An antibody Fv against the molybdopterin synthase sulfur carrier subunit

This site asks one antibody to cover exposed hydrocarbon while also pairing with nearby charges and amides, which are costly to take out of water. The target is the sulfur carrier subunit of molybdopterin synthase from Scleractinia, the stony corals. Structures and effects on binding are all computational judgments of a modelled interface, not measurements.

Target sequence: MEHVNNDSSEQVEVTVLFFAKSRELSEQRSAEIFIGKQLTGKDLISNIINNFPSLSGIQDSLVIAVNQNYIERDSLINFRGGEEVAVIPPISGG

Starting Fv: VH: EVQLQESGAELMKPGASVKISCKATGYAYKFEAMEWIKQRPGHSLEWIGEIFHEFGSTYYNEKVKGKVTFTADASSNTAYMQLSSLTSEDSAVYYCARGILAIDYWGQGTTLTVSS VL: DIELTQSPATLSVTPGDSVSLSCRASQSISNYAHWYQQKSHESPRLLIKYDSQLASGIPSRFSGSGSGTDFTLSINSVETEDFGVYFCQQTYSISLTFGGGTKLDIK

Here is the predicted structure of the unmutated complex.
């Protein structure tokens, strides 16, 4: 039954990258997380916040890029594993 | 392609200050940091710290606290490292560097000689 | 800070020999170990990232292995251009650290 846990059996590993405020809040340069093979940008952000709750204060202002391509929160993204997911904090003073 | 060009070699007296520049052409992410790394002759590489010029954030290795100041000019894509109150211990090659996880772009290095 | 200990400090070899260089971390760094080559009077050059991934343009005689705390850089059939110093480096923590280096000398 664990292998038929749809979330677990259909996950891939991606590398999350942190910059400036997101590096400060997460206390690391990067991390590896497991996510579903198909997510909206909103679901991806929720997954990241679940893995890094310290980011919750900037959740609504985060910008995400996957393999250097910015994504919209409503966009559907397909993951193969090994993607780089950049967590870009809001620009200060903006 | 990312290229990093540092300012030329410096010969300085103890007690002086020096400012080393690093001009970048291109970034993988415009939000990534510029790293600064020191190498004394016969020694390993020592991370000095980083600057995120888009965010105006700086982070320093505790070992260099009070010695080093990072600044940047976004309009010219140039980062700066200022070293103050120079001593012979500051004689080294200083690299600016970039990379998301691994450092894959290095400046050519700036040799600083502090002569007593 | 995470300490990286490289051994041996120096290897003296003849071109054609195969060698392995060791890097040991003071705590687990997962697969966030990287290897650099530095030739005399040059900037470091990335060889291996994420313990085993060959960087762009690096000859296949270089390989990396390991995870956690113990990492190895291997050079199969050393060439004369390979002499220099090799550094391991970690990006697991915000504070980057490098190993002390292994000098690869001609015998």
């Amino acid at each position: 039954m664990e292998h038929v846990n749809n979330d677990s059996s259909e996950q891939v590993e991606v590398t999350v990258l942190f910059f400036a405020k997101s590096r400060e809040l997460s206390e690391q340069r990067s991390a590896e997380i497991f996510i579903g093979k198909q997510l909206t940008g909103k679901d991806l952000i929720s997954n990241i916040i679940n893995n890094f709750p310290s980011l919750s204060g900037i959740q609504d202002s985060l910008v995400i890029a996957v393999n250097q391509n910015y994504i919209e929160r409503d966009s559907l993204i397909n993951f193969r594993g090994g993607e780089e997911v950049a967590v870009i904090p809001p620009i200060s003073g903006g | 392609e990312v290229q990093l060009q540092e300012s030329g070699a410096e010969l300085m007296k103890p007690g002086a200050s020096v400012k080393i520049s690093c001009k970048a052409t291109g970034y993988a992410y415009k939000f990534e940091a510029m790293e600064w790394i020191k190498q004394r002759p016969g020694h390993s590489l020592e991370w000095i710290g980083e600057i995120f010029h888009e965010f105006g954030s700086t982070y320093y290795n505790e070992k260099v606290k009070g010695k080093v100041t990072f600044t940047a000019d976004a309009s010219s894509n140039t980062a700066y490292m200022q070293l103050s109150s120079l001593t012979s211990e500051d004689s080294a090659v200083y690299y600016c560097a970039r990379g998301i996880l691994a450092i894959d772009y290095w400046g050519q290095g700036t040799t600083l000689t502090v002569s007593s | 800070d995470i300490e990286l200990t490289q051994s041996p400090a120096t290897l003296s070899v003849t071109p054609g020999d195969s060698v392995s260089l060791s890097c040991r971390a003071s705590q687990s760094i997962s697969n966030y170990a990287h290897w650099y080559q530095q030739k005399s009077h040059e900037s470091p050059r990335l060889l291996i990232k994420y313990d085993s991934q060959l960087a762009s343009g690096i000859p296949s005689r270089f390989s990396g292995s390991g995870s956690g705390t113990d990492f190895t850089l291997s050079i199969n059939s050393v060439e004369t251009e390979d002499f220099g110093v090799y550094f391991c480096q970690q990006t697991y923590s915000i504070s980057l650290t490098f190993g002390g280096g292994t000098k690869l000398d001609i015998k």

Numbering is sequential along each chain, not by an antibody convention. At the start, heavy-chain Tyr29, Phe31, Phe52 and Phe55 cover a surface that includes target Phe19, Ala20, Tyr70, Ile88 and Ile91. Heavy-chain Glu35 and Glu50 form salt bridges with target Arg29, and Glu50 also pairs with target Arg23. Each mutant is made from, and compared with, the best design so far, called the working design.

Mutant 1. Heavy-chain Glu54Leu, Phe55Asp and Ser57Tyr with light-chain Leu96Trp underperform in silico. Heavy-chain Asp55 hydrogen-bonds to the backbone of target Lys21 but gives up the ring's contacts with target Ile88, Pro89 and Ile91. Heavy-chain Leu54 and Tyr57 add some packing, and light-chain Trp96 stays against target Arg29. A carboxylate probably suits this nonpolar patch poorly, though the replacements cannot be judged separately.

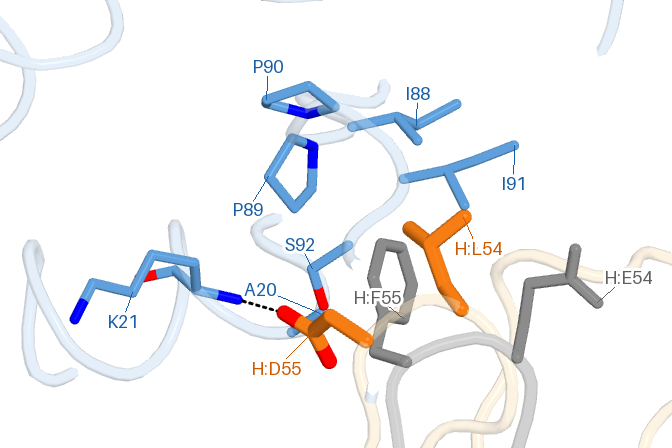
Heavy-chain Phe55Asp and Glu54Leu near target Ala20, Lys21, Ile88 and Ile91, with old side chains gray, new ones orange and target residues blue. Dashes in these pictures mark polar contacts in a single prediction; the text follows the consensus of the predictions, so the two can differ.

Mutant 2. Heavy-chain Phe31Leu is predicted to destabilize the complex severely. The phenylalanine lies against target Tyr70 and Ile88, whereas leucine rests on target Gln68 instead. Heavy-chain Phe52 and Phe55 also lose target Ala20. Hydrophobicity alone seems insufficient here; the ring's flat shape and reach probably matter.

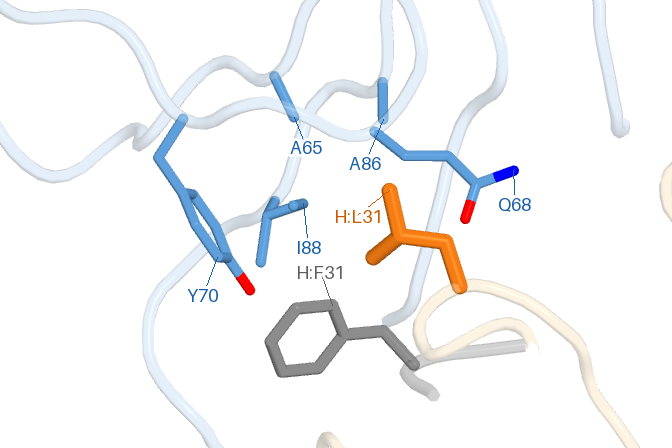
Heavy-chain Phe31Leu near target Gln68, Tyr70 and Ile88, with the old binder laid onto the new pose.

Mutant 3. Heavy-chain Phe31Val, Glu35Asp and Ile100Phe with light-chain Asn31His greatly underperform in silico. The Fv repositions, heavy-chain Val31 lacks the contact with target Ile88, and the shorter Asp35 loses the salt bridge to target Arg29. Heavy-chain Phe100 covers more surface and light-chain His31 hydrogen-bonds to target Glu32, apparently without compensating. Loss of the ring, as in mutant 2, is a plausible contributor.

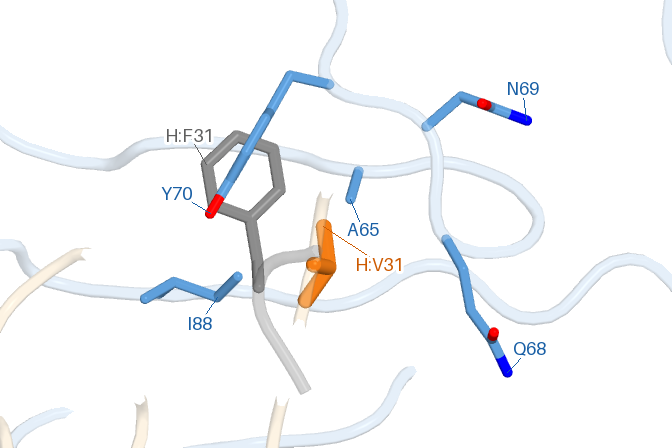
Heavy-chain Phe31Val near target Gln68, Tyr70 and Ile88, with the old binder superposed on the new pose.

Mutant 4. Heavy-chain Glu54Gln leaves predicted binding essentially unchanged. Glutamate rests against target Ile91, while glutamine only grazes target Ile91 and Ser92. Neither the charge nor that contact seems important in this arrangement.

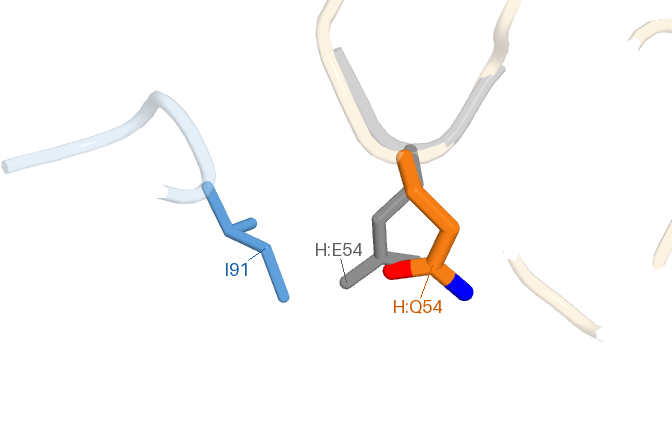
Heavy-chain Glu54Gln beside target Ile91.

Mutant 5. Heavy-chain Tyr29His is predicted to boost binding. Tyrosine lies against target Phe19 and Gln68; histidine keeps Gln68 and hydrogen-bonds to target Glu84. The Fv settles differently, bringing heavy-chain Lys30 into hydrogen bonds with target Gln68, while heavy-chain Glu35 loses its salt bridge and Phe52 leaves target Ala20 and Arg23. The smaller polar ring may suit this polar edge and allow better seating overall. This becomes the working design.

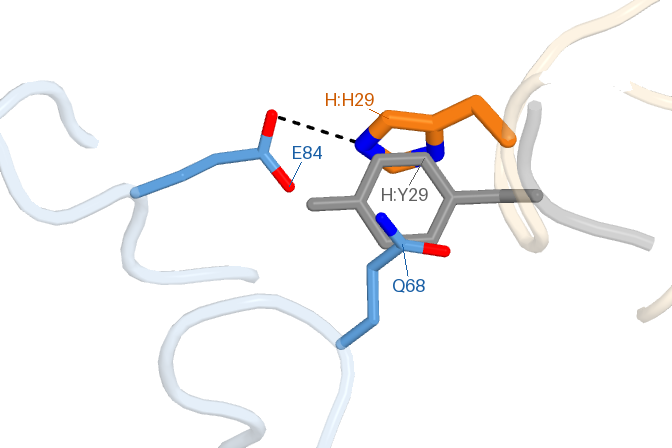
Heavy-chain Tyr29His with target Gln68 and Glu84, the old binder overlaid on the new pose.

Mutant 6. Light-chain Ile94Ser performs about as well as the working design in silico. Both residues touch target Arg23 and hydrogen-bond through their backbone to target Arg29, which suggests that the branched side chain is dispensable. The replacement is not kept.

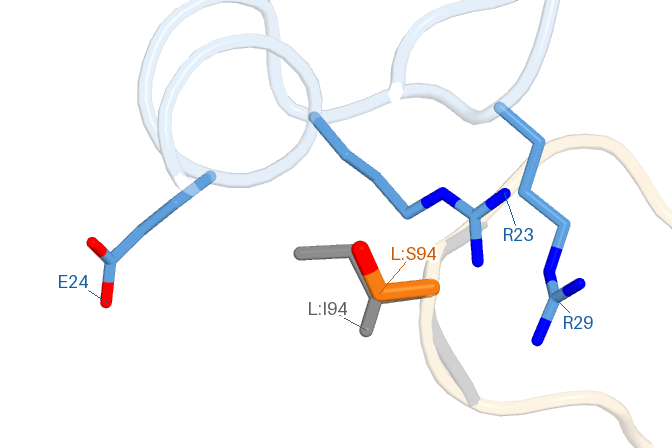
Light-chain Ile94Ser near target Arg23, Glu24 and Arg29.

Mutant 7. Heavy-chain Lys30Gln and Glu50Trp with light-chain Thr91Glu and Ser93Tyr are predicted to diminish binding. Heavy-chain Trp50 lies against target Ala20, Arg23 and Glu24 but cannot reproduce the glutamate's salt bridges. As the Fv moves, heavy-chain Gln30 and His29 lose their hydrogen bonds to target Gln68 and Glu84, respectively. Light-chain Glu91 meets target Arg29, but Tyr93 loses the backbone bond to it. These polar losses probably outweigh the restored salt bridge from heavy-chain Glu35.

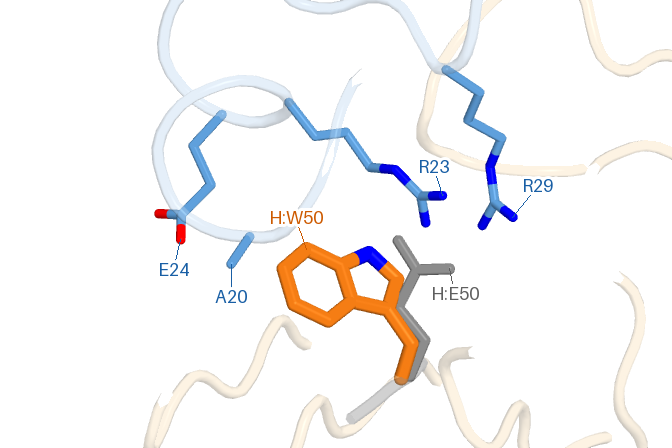
Heavy-chain Glu50Trp among target Ala20, Arg23, Glu24 and Arg29, with the old binder laid onto the new pose.

Mutant 8. Heavy-chain Phe55Leu is predicted to diminish binding sharply. Leucine keeps target Phe19 and Ile88 but no longer reaches target Ile91, and heavy-chain Leu101 comes away from target Arg29. The full phenyl ring appears necessary to span this nonpolar patch.

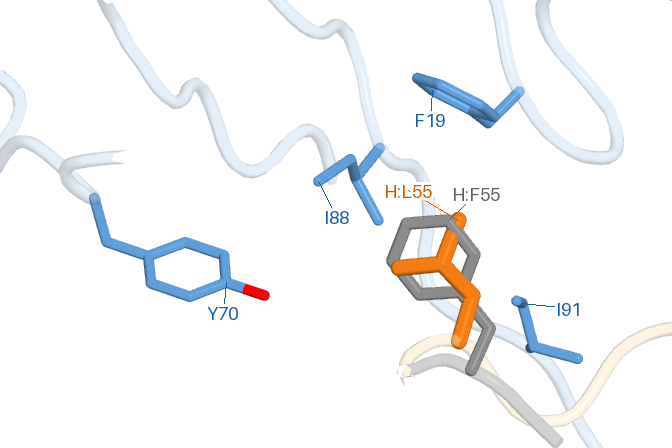
Heavy-chain Phe55Leu near target Phe19, Ile88 and Ile91.

Mutant 9. With light-chain Tyr92Asn, the Fv underperforms in silico. The backbone hydrogen bond with target Arg29 survives, but both the ring's contact and the hydrogen bond with target Gln28 disappear. Either loss could be responsible.

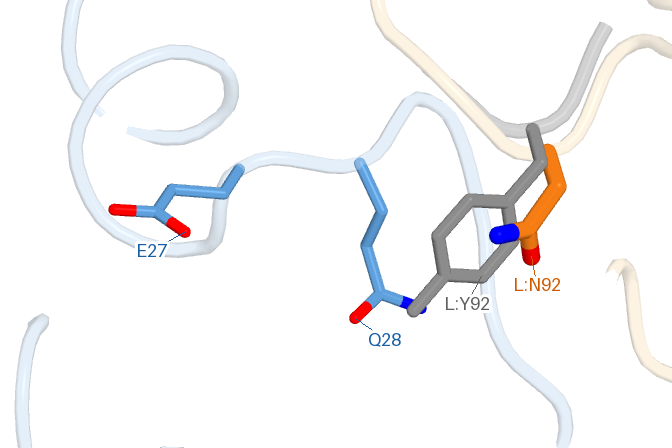
Light-chain Tyr92Asn beside target Glu27 and Gln28.

Mutant 10. Heavy-chain Glu54Arg and Ser57Asp with light-chain Asn31Asp and Tyr32Ile are predicted to destabilize the complex greatly. Light-chain Ile32 loses the tyrosine's hydrogen bonds to target Ser30, Ala31 and Glu32, while light-chain Asp31 puts a negative charge near that same glutamate. Heavy-chain Arg54 drops the hydrogen bond that Glu54 now makes to target Tyr70, and Asp57 makes little contact. Repulsion and lost bonds may both contribute.

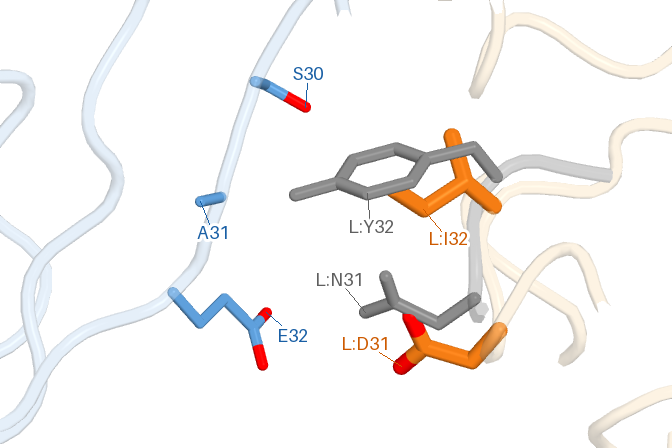
Light-chain Tyr32Ile and Asn31Asp facing target Ser30, Ala31 and Glu32.

Mutant 11. Heavy-chain Phe31Tyr, Glu50Trp and Leu101Glu with light-chain Leu96Arg underperform by a wide margin in silico. The mutant cannot be placed reliably on the target, so its contacts are unknown. In the working design, heavy-chain Phe31 nestles among target Phe19, Ala65, Gln68, Tyr70, Ala86 and Ile88, where a hydroxyl might fit badly. The other replacements remove the heavy-chain Glu50 salt bridges and charge the leucines flanking target Arg29. No single cause can be assigned.

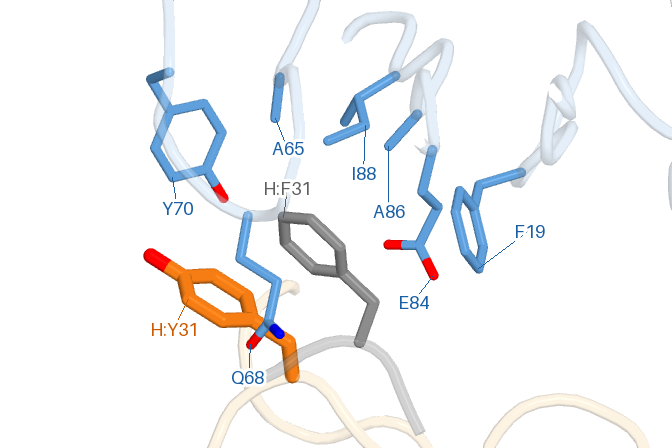
Heavy-chain Phe31Tyr near target Phe19, Ala65, Tyr70 and Ile88, with the mutant laid onto the earlier design's pose.

Mutant 12. Heavy-chain Glu35Lys and Tyr59Asp with light-chain Tyr32His and Tyr92Thr are predicted to destabilize the complex. Heavy-chain Asp59 gains a salt bridge to target Arg23, but Lys35 brings positive charge near target Arg29. Light-chain His32 keeps only the hydrogen bond to target Ser30, and Thr92 merely brushes target Gln28 and Arg29. The new ion pair apparently cannot offset the rest.

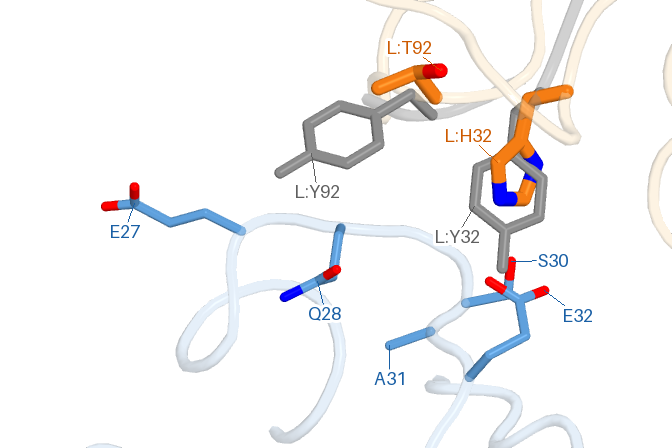
Light-chain Tyr32His and Tyr92Thr near target Gln28, Ser30, Ala31 and Glu32.

Mutant 13. Heavy-chain Phe52Tyr has no clear effect on predicted binding. The ring stays against target Phe19, and the hydroxyl adds a hydrogen bond to target Arg23, perhaps only repaying the cost of leaving water. Phenylalanine is retained.

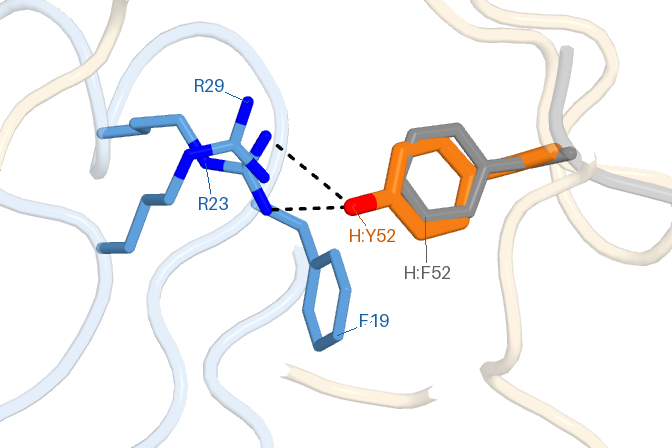
Heavy-chain Phe52Tyr with target Phe19, Arg23 and Arg29.

Mutant 14. Light-chain Thr91Ser, Tyr92Phe, Ser93Ala and Ile94Ser together outperform the working design in silico. Light-chain Phe92 stays against target Gln28 without the hydrogen bond, hinting that mutant 9 suffered from losing the ring. Light-chain residues 92 to 94 keep their backbone bonds to target Arg29, Ser91 remains marginal, and Ser94 leaves target Arg23. These contacts do not explain the gain, and Ile94Ser alone was neutral. All four replacements enter the working design.

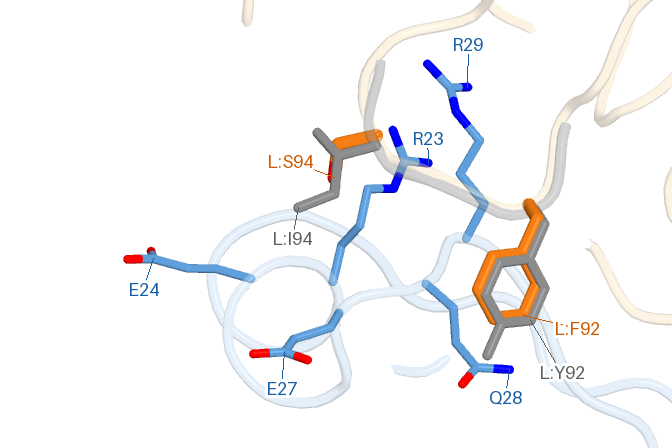
Light-chain Tyr92Phe and Ile94Ser near target Arg23, Gln28 and Arg29.

Mutant 15. Heavy-chain Phe55Tyr is predicted to destabilize the complex strongly. Tyrosine hydrogen-bonds to target Tyr70 and keeps target Ile88 and Ile91, but loses target Phe19. Despite new polar contacts elsewhere, light-chain Tyr32 also loses its bond to the backbone of target Ala31. Accommodating the hydroxyl may displace the ring; with mutant 8, this suggests a close fit for phenylalanine.

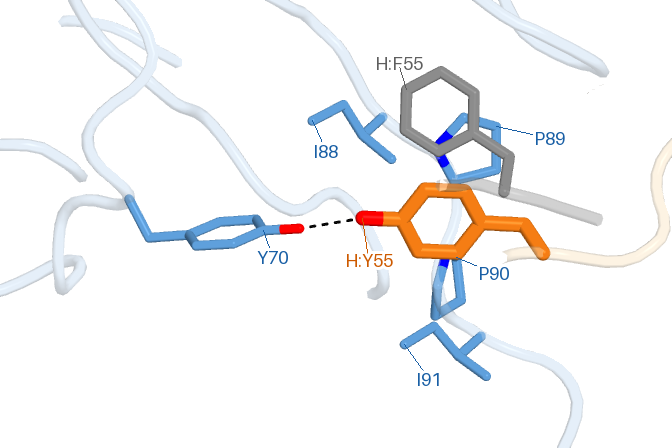
Heavy-chain Phe55Tyr near target Tyr70, Ile88 and Ile91, with the old binder superposed on the new pose.

Mutant 16. Heavy-chain Lys30Ile and Glu54Ser with light-chain Asn31Lys and Tyr32Asn are predicted to diminish binding. Heavy-chain Ile30 cannot make lysine's hydrogen bond to the backbone of target Gln68, and Ser54 loses target Tyr70. Light-chain Lys31 trades a hydrogen bond to target Glu32 for a salt bridge to target Glu13, while Asn32 keeps only the bond to target Ser30. The accumulated losses probably outweigh the added ion pair.

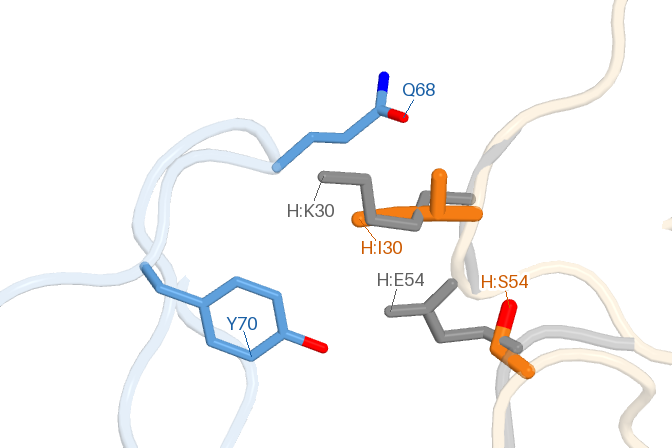
Heavy-chain Lys30Ile and Glu54Ser near target Gln68 and Tyr70.

The best design is mutant 14, which carries heavy-chain Tyr29His and light-chain Thr91Ser, Tyr92Phe, Ser93Ala and Ile94Ser. It greatly outperforms the starting Fv in silico, and its interface is modelled with confidence.

Final Fv: VH: EVQLQESGAELMKPGASVKISCKATGYAHKFEAMEWIKQRPGHSLEWIGEIFHEFGSTYYNEKVKGKVTFTADASSNTAYMQLSSLTSEDSAVYYCARGILAIDYWGQGTTLTVSS VL: DIELTQSPATLSVTPGDSVSLSCRASQSISNYAHWYQQKSHESPRLLIKYDSQLASGIPSRFSGSGSGTDFTLSINSVETEDFGVYFCQQSFASSLTFGGGTKLDIK

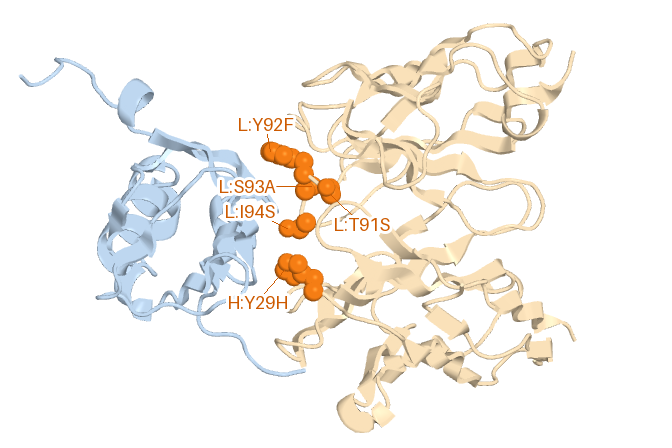
The final complex, with the target pale blue, the binder pale orange and side chains that differ from the start as orange spheres.

The predictions favor phenylalanine at heavy-chain positions 31 and 55, covering the surface around target Phe19, Tyr70, Ile88 and Ile91. Leucine is costly at both, as is tyrosine at 55, whereas heavy-chain position 52 accepts phenylalanine or tyrosine. At the polar edge, they favor heavy-chain His29, bonded to target Gln68 and Glu84, with Lys30 alongside. Heavy-chain Ile100 and Leu101 supply untested or only jointly tested nonpolar cover for target Leu17.

Around target Arg23 and Arg29, the favored arrangement keeps the heavy-chain Glu50 carboxylate and the backbone hydrogen bonds of light-chain residues 92 to 94, with a ring at 92 and small side chains accepted beside it. Light-chain Tyr32 supplies both packing and hydrogen bonds at target Ser30 and Ala31. Support for heavy-chain Lys30 and Glu50 and light-chain Tyr32 comes only from combined replacements, as does the warning against like charges near target Arg29 or Glu32. Above all, the predictions argue against trading a well-seated ring for an extra hydrogen bond or salt bridge.